# Fitting a minibinder to an EthD domain-containing protein

The surface our binder covers lies toward the C-terminal end of the target, an EthD domain-containing protein. A helical stretch presents acidic and hydrophobic side chains, and a loop leads from there to the edge of a β-strand. The binder, a 93-residue miniprotein, lays its third strand along that edge and its first helix against the helical stretch.

Target sequence: MTGIATIFYPADATFNLAHYRDKHMPLVLSLWKDIGLSHYFITEMDPECGYCMQVILLWDNIDHFREALESPSAETLMADVPNFSDKGPVILFGTQVGSSK

Starting binder: MPVPRIRIDLDRETGLWDVEVEVELDDGRVLTLFFSLPAPDGAMTLREVIRLAIRYARAFARHKYGVDVESPEWRVSVDGDRFPVRVEDLGLR

Computed backbone of the complex, before any changes:
């Protein structure tokens, strides 16, 4: 069943979109594509929503995202966060239980 | 090196563990790392959150400062209740 991870950064973060889009997220895909990550979608949020940035990660199974969080690659990825954000991520995840197609 | 600290608060409105890690390095620099993870429905246990906090802080210290944070004991607070955690009791080195 498809797993969905969504990550938000707070609206008051000083956020470097170029690094996030061009460096960080390609690194995430390169490290996690072989363990079940297939796609990501970056959204620049309306800051009135409380967040400035969101990414959606599509996984072949949410348990593979849980394993990814426990992996050494997650340490590498978290160490990169200060290069694009002065605020930490909110990391949410679950199993997709419905879609319109 | 002073004993590293982890502060964890449960945000009841959002259902998140809000995590802040503070490590004072031997040269006086202070590393601060924060992130949030889901708590409800058993998605992330407190033990899992503490383990990740230690691992992420160690990686940040190494990547940013070239410093290994090897304290065998960390001071943890959860909603203000403070307790020590030994790294080996979490299955870490």
């Amino acid at each position: 069943m498809t797993g969905i991870a969504t990550i938000f950064y707070p609206a008051d973060a000083t956020f470097n979109l170029a690094h996030y889009r061009d460096k960080h997220m390609p690194l995430v895909l390169s490290l996690w594509k072989d363990i079940g990550l297939s796609h990501y979608f970056i959204t620049e949020m309306d800051p009135e929503c409380g967040y400035c940035m969101q990414v959606i990660l599509l996984w072949d199974n949410i348990d593979h995202f849980r394993e990814a969080l426990e992996s050494p690659s997650a340490e590498t990825l978290m160490a990169d966060v200060p290069n694009f954000s002065d605020k930490g991520p909110v990391i949410l995840f679950g199993t997709q239980v419905g879609s319109s197609k | 090196m002073p004993v590293p600290r982890i502060r964890i608060d449960l945000d009841r409105e959002t259902g998140l563990w809000d995590v802040e890690v503070e490590v004072e390095l031997d040269d006086g620099r202070v590393l601060t790392l924060f992130f949030s993870l889901p708590a409800p429905d058993g998605a992330m246990t407190l033990r899992e959150v503490i383990r990740l906090a230690i691992r992420y802080a160690r990686a940040f210290a190494r990547h940013k400062y070239g410093v290994d944070v090897e304290s065998p004991e960390w001071r943890v607070s959860v909603d203000g209740d403070r307790f020590p955690v030994r790294v080996e009791d979490l299955g870490l080195r």

Each trial makes one or two substitutions in the working design, meaning the best binder so far. All structures, and all effects on binding, are computed rather than measured.

## Trial 1

We begin with aspartate in place of Arg55. The predicted verdict: strongly destabilizing for binding. From the binder's helix, Arg55 forms salt bridges with the target's Glu70 and Glu75 and hydrogen bonds to the backbone of Glu70 and Ser71. The variant cannot be placed reliably, but a short, negative side chain plausibly suits this acidic patch poorly.

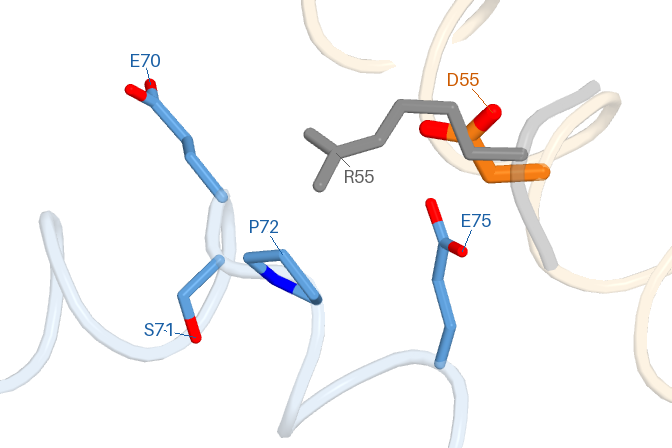
Aspartate (orange) in place of Arg55 (gray), with the target's Glu70, Ser71, Pro72 and Glu75 in blue. The close-ups each come from a single predicted structure, whose polar contacts are dashed; the description keeps to bonds found in a majority of the models.

## Trial 2

With tyrosine in place of Arg55, the predicted affinity moves sharply downward. Again, no dependable bound arrangement emerges. Tyrosine is large and uncharged, so avoiding repulsion seems insufficient: arginine's charge and multiple hydrogen-bond donors probably matter in themselves.

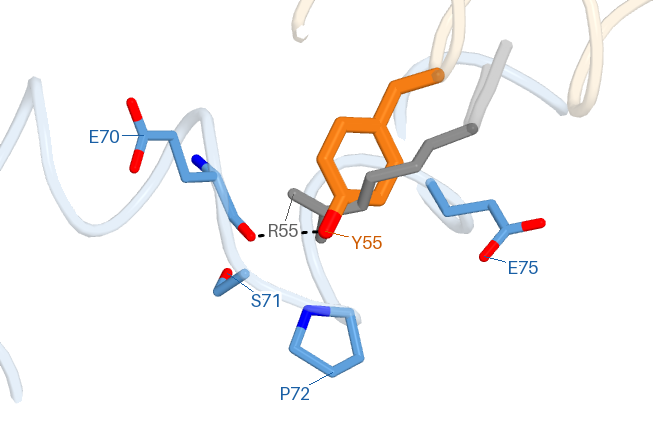
Tyrosine in place of Arg55, beside the target's Glu70, Ser71, Pro72 and Glu75.

## Trial 3

When we introduce valine in place of Leu37 and tyrosine in place of Arg51, the modelled complex is about as tight as before. On the binder's strand, leucine rests against the target's Ile91, which the shorter valine only grazes. On the helix, Tyr51 finds no lasting partner, and positions 51 and 55 both lose their salt bridges to the target's Glu70. Those bridges appear dispensable here. We keep the starting design.

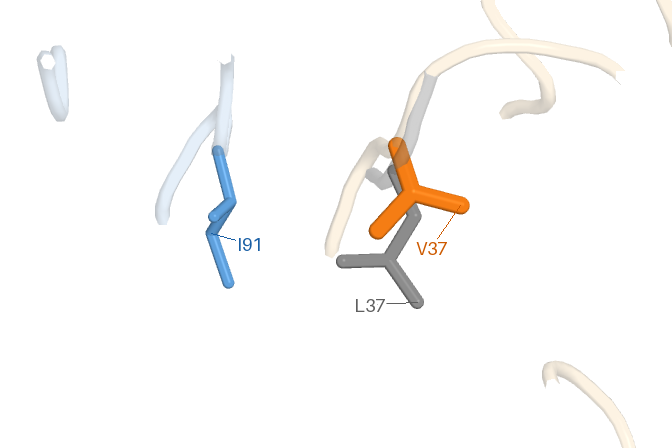
Valine in place of Leu37, near the target's Ile91.

## Trial 4

The variant with valine in place of Leu16 and glutamine in place of Arg55 shows a loss in computed affinity. Leu16, on the binder's second strand, only brushes the target's Val90 and Leu92. That makes the lost arginine the likelier cause, although the substitutions come together and the variant's placement is uncertain.

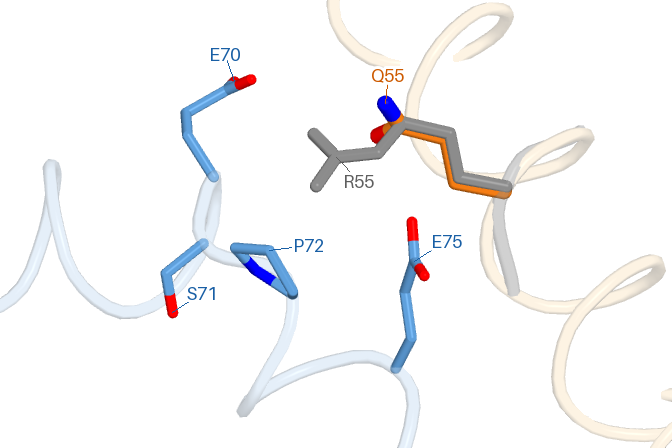
Glutamine in place of Arg55, overlaid on the earlier pose, with the target's Glu70, Ser71, Pro72 and Glu75.

## Trial 5

Following the substitution of valine in place of Ser36, predicted binding is essentially unchanged. Either residue pairs its backbone with the target's Pro89 and Ile91 and leans on Val90, and such pairing can accommodate different side chains. Elsewhere, gains and losses may cancel: the binder's Phe34 gains a backbone hydrogen bond to the target's Gly88, for instance, while its Tyr56 loses one to the target's Leu69. Serine stays.

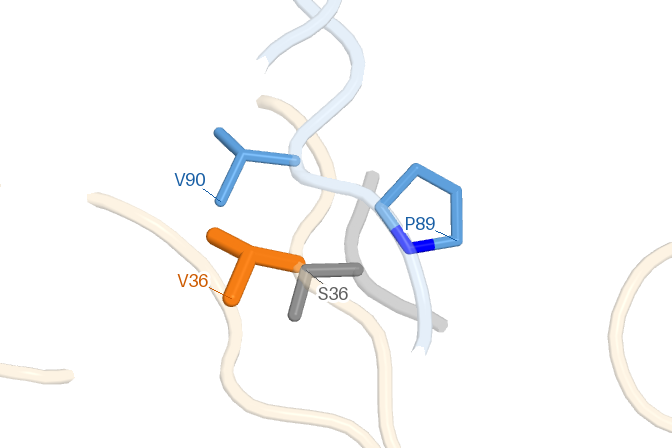
Valine in place of Ser36, alongside the target's Pro89 and Val90.

## Trial 6

Next come tryptophan in place of Phe34 and arginine in place of Leu52. The computed verdict: strongly destabilizing for binding. Phe34, on the binder's strand, skims the target's Gly88 and Pro89, while Leu52, on the helix, lies against the target's Glu70. Arginine near glutamate sounds attractive, but no reliable complex emerges, and we cannot tell which substitution does the damage.

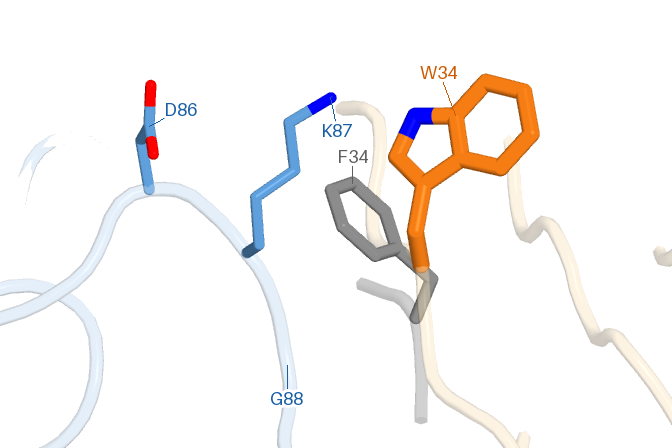
Tryptophan in place of Phe34, near the target's Asp86, Lys87 and Gly88.

## Trial 7

With aspartate in place of Arg51 and asparagine in place of Leu52, the expected affinity falls steeply. Both original residues meet the target's Glu70, one through a salt bridge and one through packing. Without a trustworthy model of the variant, we can only infer that adding negative charge while removing hydrophobic surface is costly here.

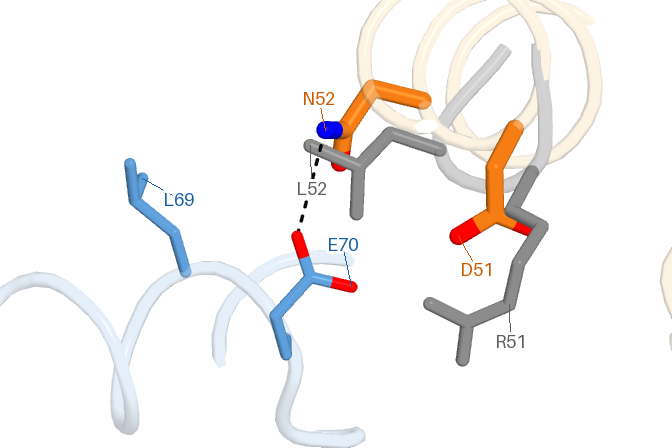
Aspartate in place of Arg51 and asparagine in place of Leu52, with the target's Leu69 and Glu70.

## Trial 8

When lysine is introduced in place of Leu52, the predicted complex is weaker. Lysine does form a salt bridge with the target's Glu70, but the binder's Pro38 loses its packing against the target's Leu92. The new charge pair apparently fails to repay the loss of a hydrophobic side chain.

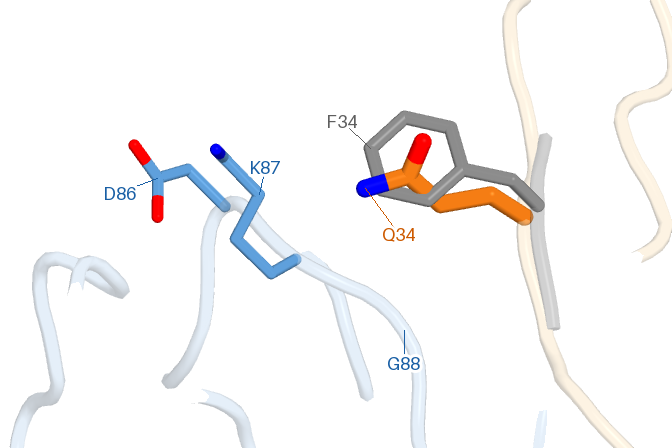
Lysine in place of Leu52, beside the target's Leu69 and Glu70.

## Trial 9

A variant carrying glutamine in place of Phe34 and isoleucine in place of Met44 shows no real change in computed affinity. Gln34 remains peripheral, lightly touching the target's loop from Asp86 to Pro89. Ile44, in a binder loop, covers the target's Phe93 as methionine does. The binder's Leu33 also reaches the target's Met78, without evident benefit, and the working design stands.

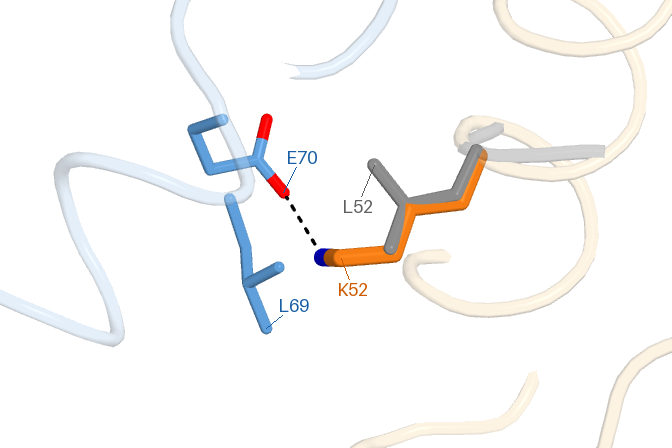
Glutamine in place of Phe34, near the target's Asp86, Lys87 and Gly88.

## Trial 10

After we put glutamine in place of Arg55 and phenylalanine in place of Tyr56, predicted binding is about the same. The binder shifts. Arginine's polar network disappears, as does tyrosine's hydrogen bond to the target's Leu69. Both new residues settle against the target's Met78, with the phenylalanine also reaching its Val81 and Pro89. Hydrophobic packing may compensate for the polar losses, but neither substitution is carried forward.

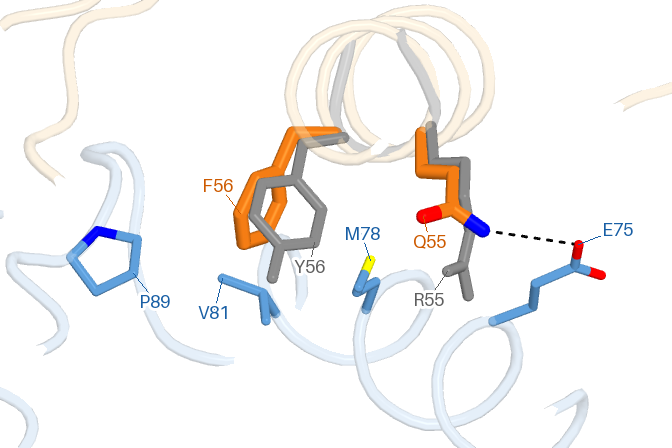
Glutamine in place of Arg55 and phenylalanine in place of Tyr56, with the old binder overlaid on the new pose beside the target's Glu75, Met78, Val81 and Pro89.

## Trial 11

Now take tryptophan in place of Phe35 and leucine in place of Ala59. The prediction: strongly destabilizing for binding. Phe35, on the binder's strand, already touches the target's Met78 and Pro89, and Ala59, on the helix, sits against the target's Glu75. Both substitutions add bulk, so crowding is plausible, though the variant's structure is too uncertain to confirm it.

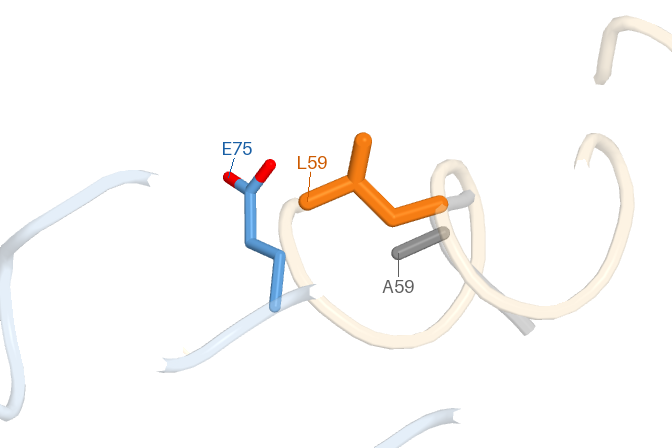
Leucine in place of Ala59, overlaid on the earlier pose, with the target's Glu75.

## Trial 12

With phenylalanine in place of Leu16 and aspartate in place of Leu52, the modelled affinity drops a long way. No convincing bound arrangement is found. Aspartate would put negative charge where leucine meets the target's Glu70, which fits the earlier trouble with polar residues at this position. The larger ring at binder position 16 could also contribute.

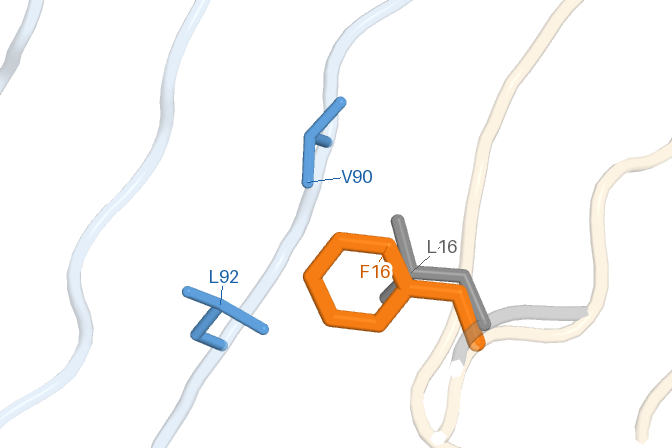
Phenylalanine in place of Leu16, near the target's Val90 and Leu92.

## Trial 13

When we introduce valine in place of Phe35 and tyrosine in place of Phe60, the predicted complex is tighter. Val35 keeps contact with the target's Pro89 but releases Met78, which the binder's Leu52 now reaches. Tyr60, on the helix, keeps a ring against the target's Pro82. The hydrogen bond to the target's Leu69 passes from the binder's Tyr56 to Arg55. Perhaps the helix seats better, though neither substitution can claim sole credit. This becomes the working design.

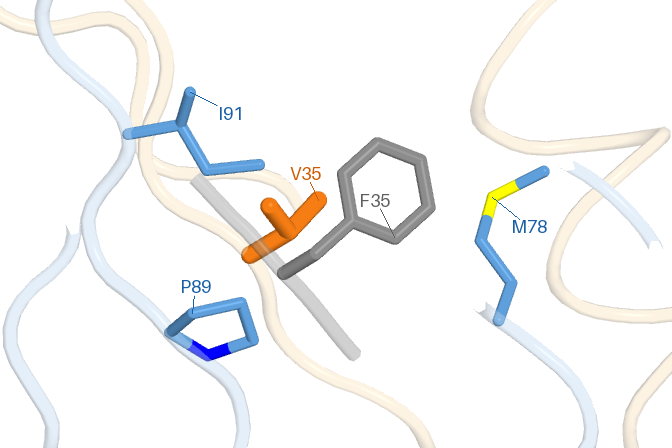
Valine in place of Phe35, with the target's Met78, Pro89 and Ile91.

## Trial 14

The variant with glutamine in place of Arg55 and leucine in place of Ala59 shows a large loss in predicted affinity. In the working design, Arg55 hydrogen bonds to the target's backbone from Leu69 to Ser71 and pairs with Glu75, while Ala59 fits against the target's Glu75 and Ala79. The variant has no well-defined placement; lost polar contacts and crowding could both be responsible.

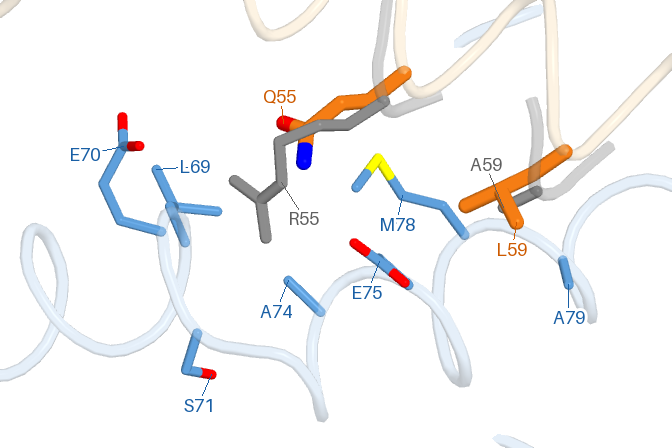
Glutamine in place of Arg55 and leucine in place of Ala59, with target residues including Leu69, Glu70, Glu75 and Ala79.

## Trial 15

Following two substitutions, arginine in place of Leu37 and phenylalanine in place of Tyr60, modelled binding is severely impaired. Phe60 still meets the target's Pro82, but Arg37 lies against the target's Val90 instead of Ile91. Along the binder's strand, Ser36 loses its backbone bond to the target's Ile91, and Val35 and Pro38 release the target's Pro89 and Phe93. This pattern suggests that arginine disturbs the strand pairing, although its effect is not isolated.

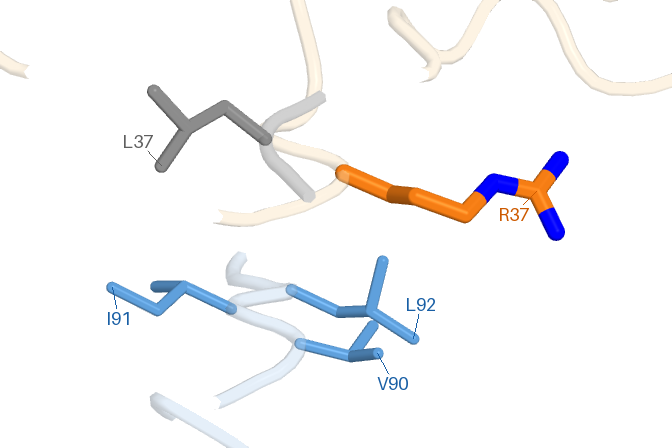
Arginine in place of Leu37, beside the target's Val90, Ile91 and Leu92.

## Trial 16

Consider phenylalanine in place of Tyr56 and glycine in place of His63. The computed verdict: strongly stabilizing for binding. Phe56 stays on the target's Met78, while Gly63 gives up histidine's packing against the target's Ala79 and its hydrogen bond to Asn83.

Those local contacts hardly explain the gain, so wider adjustments may matter. The binder's Leu33 and Tyr60 now reach the target's Met78 and Val81, respectively, and its Phe34 forms a backbone bond with the target's Gly88, although its Val35 and Leu52 lose packing. Both substitutions enter the working design.

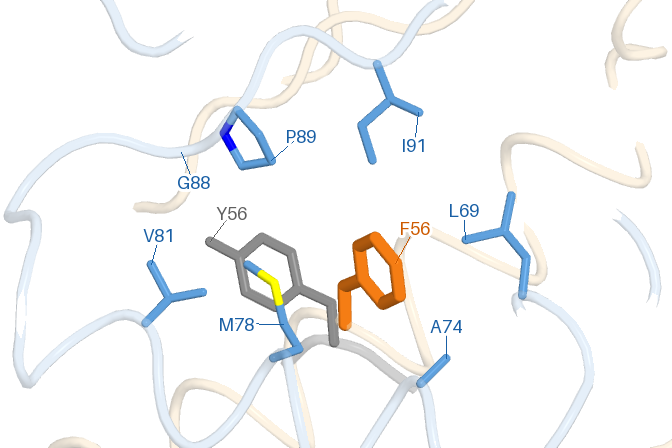
Phenylalanine in place of Tyr56, with target residues including Leu69, Met78, Val81 and Pro89.

## Trial 17

With lysine in place of both Arg51 and Arg55, the predicted affinity moves downward. Lys51 preserves the salt bridge to the target's Glu70. Lys55 keeps hydrogen bonds to the target's Leu69 and Glu70, but loses the one to Ser71 and the salt bridge to Glu75. Since the charge is unchanged, arginine's branched tip at position 55 probably makes the difference. Both arginines stay.

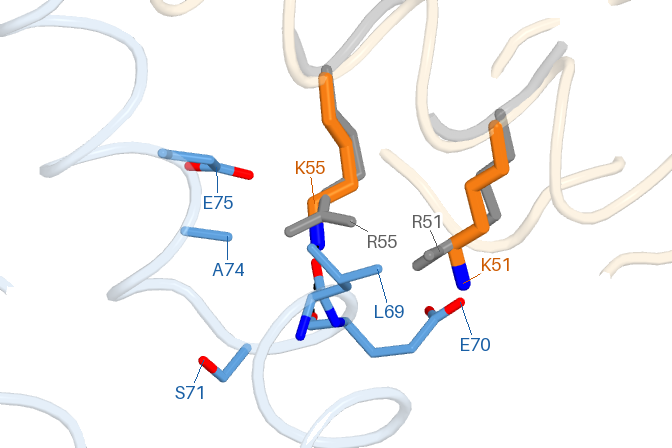
Lysine in place of Arg51 and Arg55, with the target's Leu69, Glu70, Ser71, Ala74 and Glu75.

## Trial 18

When tyrosine is introduced in place of Leu52, the modelled complex is tighter. By now, leucine makes only glancing contact with the target's Leu69, whereas tyrosine reaches its Met78 and Ile91. The binder's Phe56 also gains contact with the target's Val81, Gly88 and Pro89, while its Leu33 leaves the target's Met78. The ring plausibly fills space between the target's helix and strand, and we keep it.

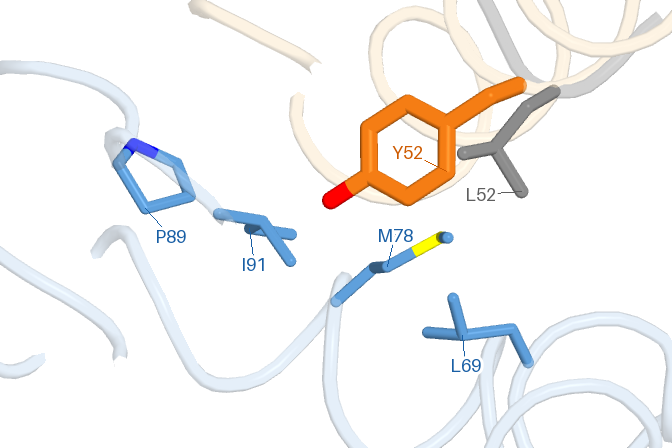
Tyrosine in place of Leu52, with the target's Leu69, Met78, Pro89 and Ile91.

## What this target wants from a binder

The best design overall comes from trial 18 and carries Val35, Tyr52, Phe56, Tyr60 and Gly63. Its predicted binding is far better than the starting design's, and its interface is modelled with confidence.

Final binder: MPVPRIRIDLDRETGLWDVEVEVELDDGRVLTLFVSLPAPDGAMTLREVIRYAIRFARAYARGKYGVDVESPEWRVSVDGDRFPVRVEDLGLR

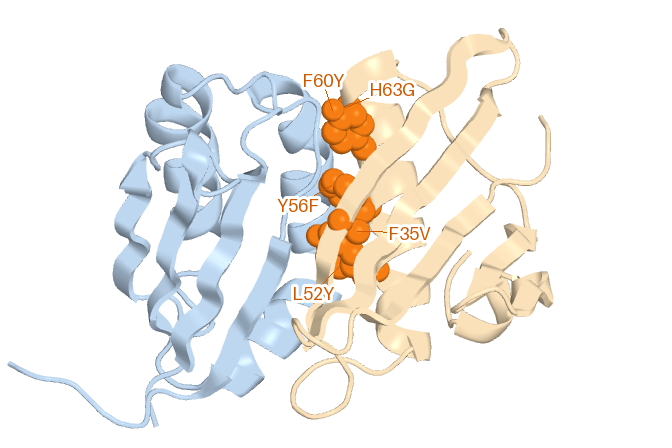
The final complex, with the target pale blue, the binder pale orange and side chains that differ from the start as orange spheres.

First, the predictions favor an intact strand pairing, with the backbone of binder positions 34 and 36 bonded to the target's Gly88, Pro89 and Ile91. Serine or valine serves at 36. Nonpolar side chains support the pairing: the binder's Val35 meets the target's Pro89, its Leu37 meets Ile91, and its Pro38, Ala43 and Met44 gather around Phe93.

Second, they favor arginine at binder position 55, where it engages both the target's Glu75 and the backbone from Leu69 to Ser71. Its replacement is tolerated only in the shifted complex, where Gln55 arrives together with Phe56. The bridge from the binder's Arg51 to the target's Glu70 seems less important.

Third, they favor aromatic rings along the binder's helix. Tyr52, Phe56 and Tyr60 together cover the target's hydrophobic patch of Met78, Val81, Pro82, Pro89 and Ile91. Small residues accompany them at binder positions 35, 59 and 63, though that evidence comes from paired substitutions.

Finally, the predictions argue against aspartate or tyrosine at binder position 55 and lysine at 52. With less certainty, because the substitutions come in pairs, they also discourage lysine at 55, other charged or small polar residues at 52, aspartate at 51, arginine at 37, and added bulk at 35 and 59.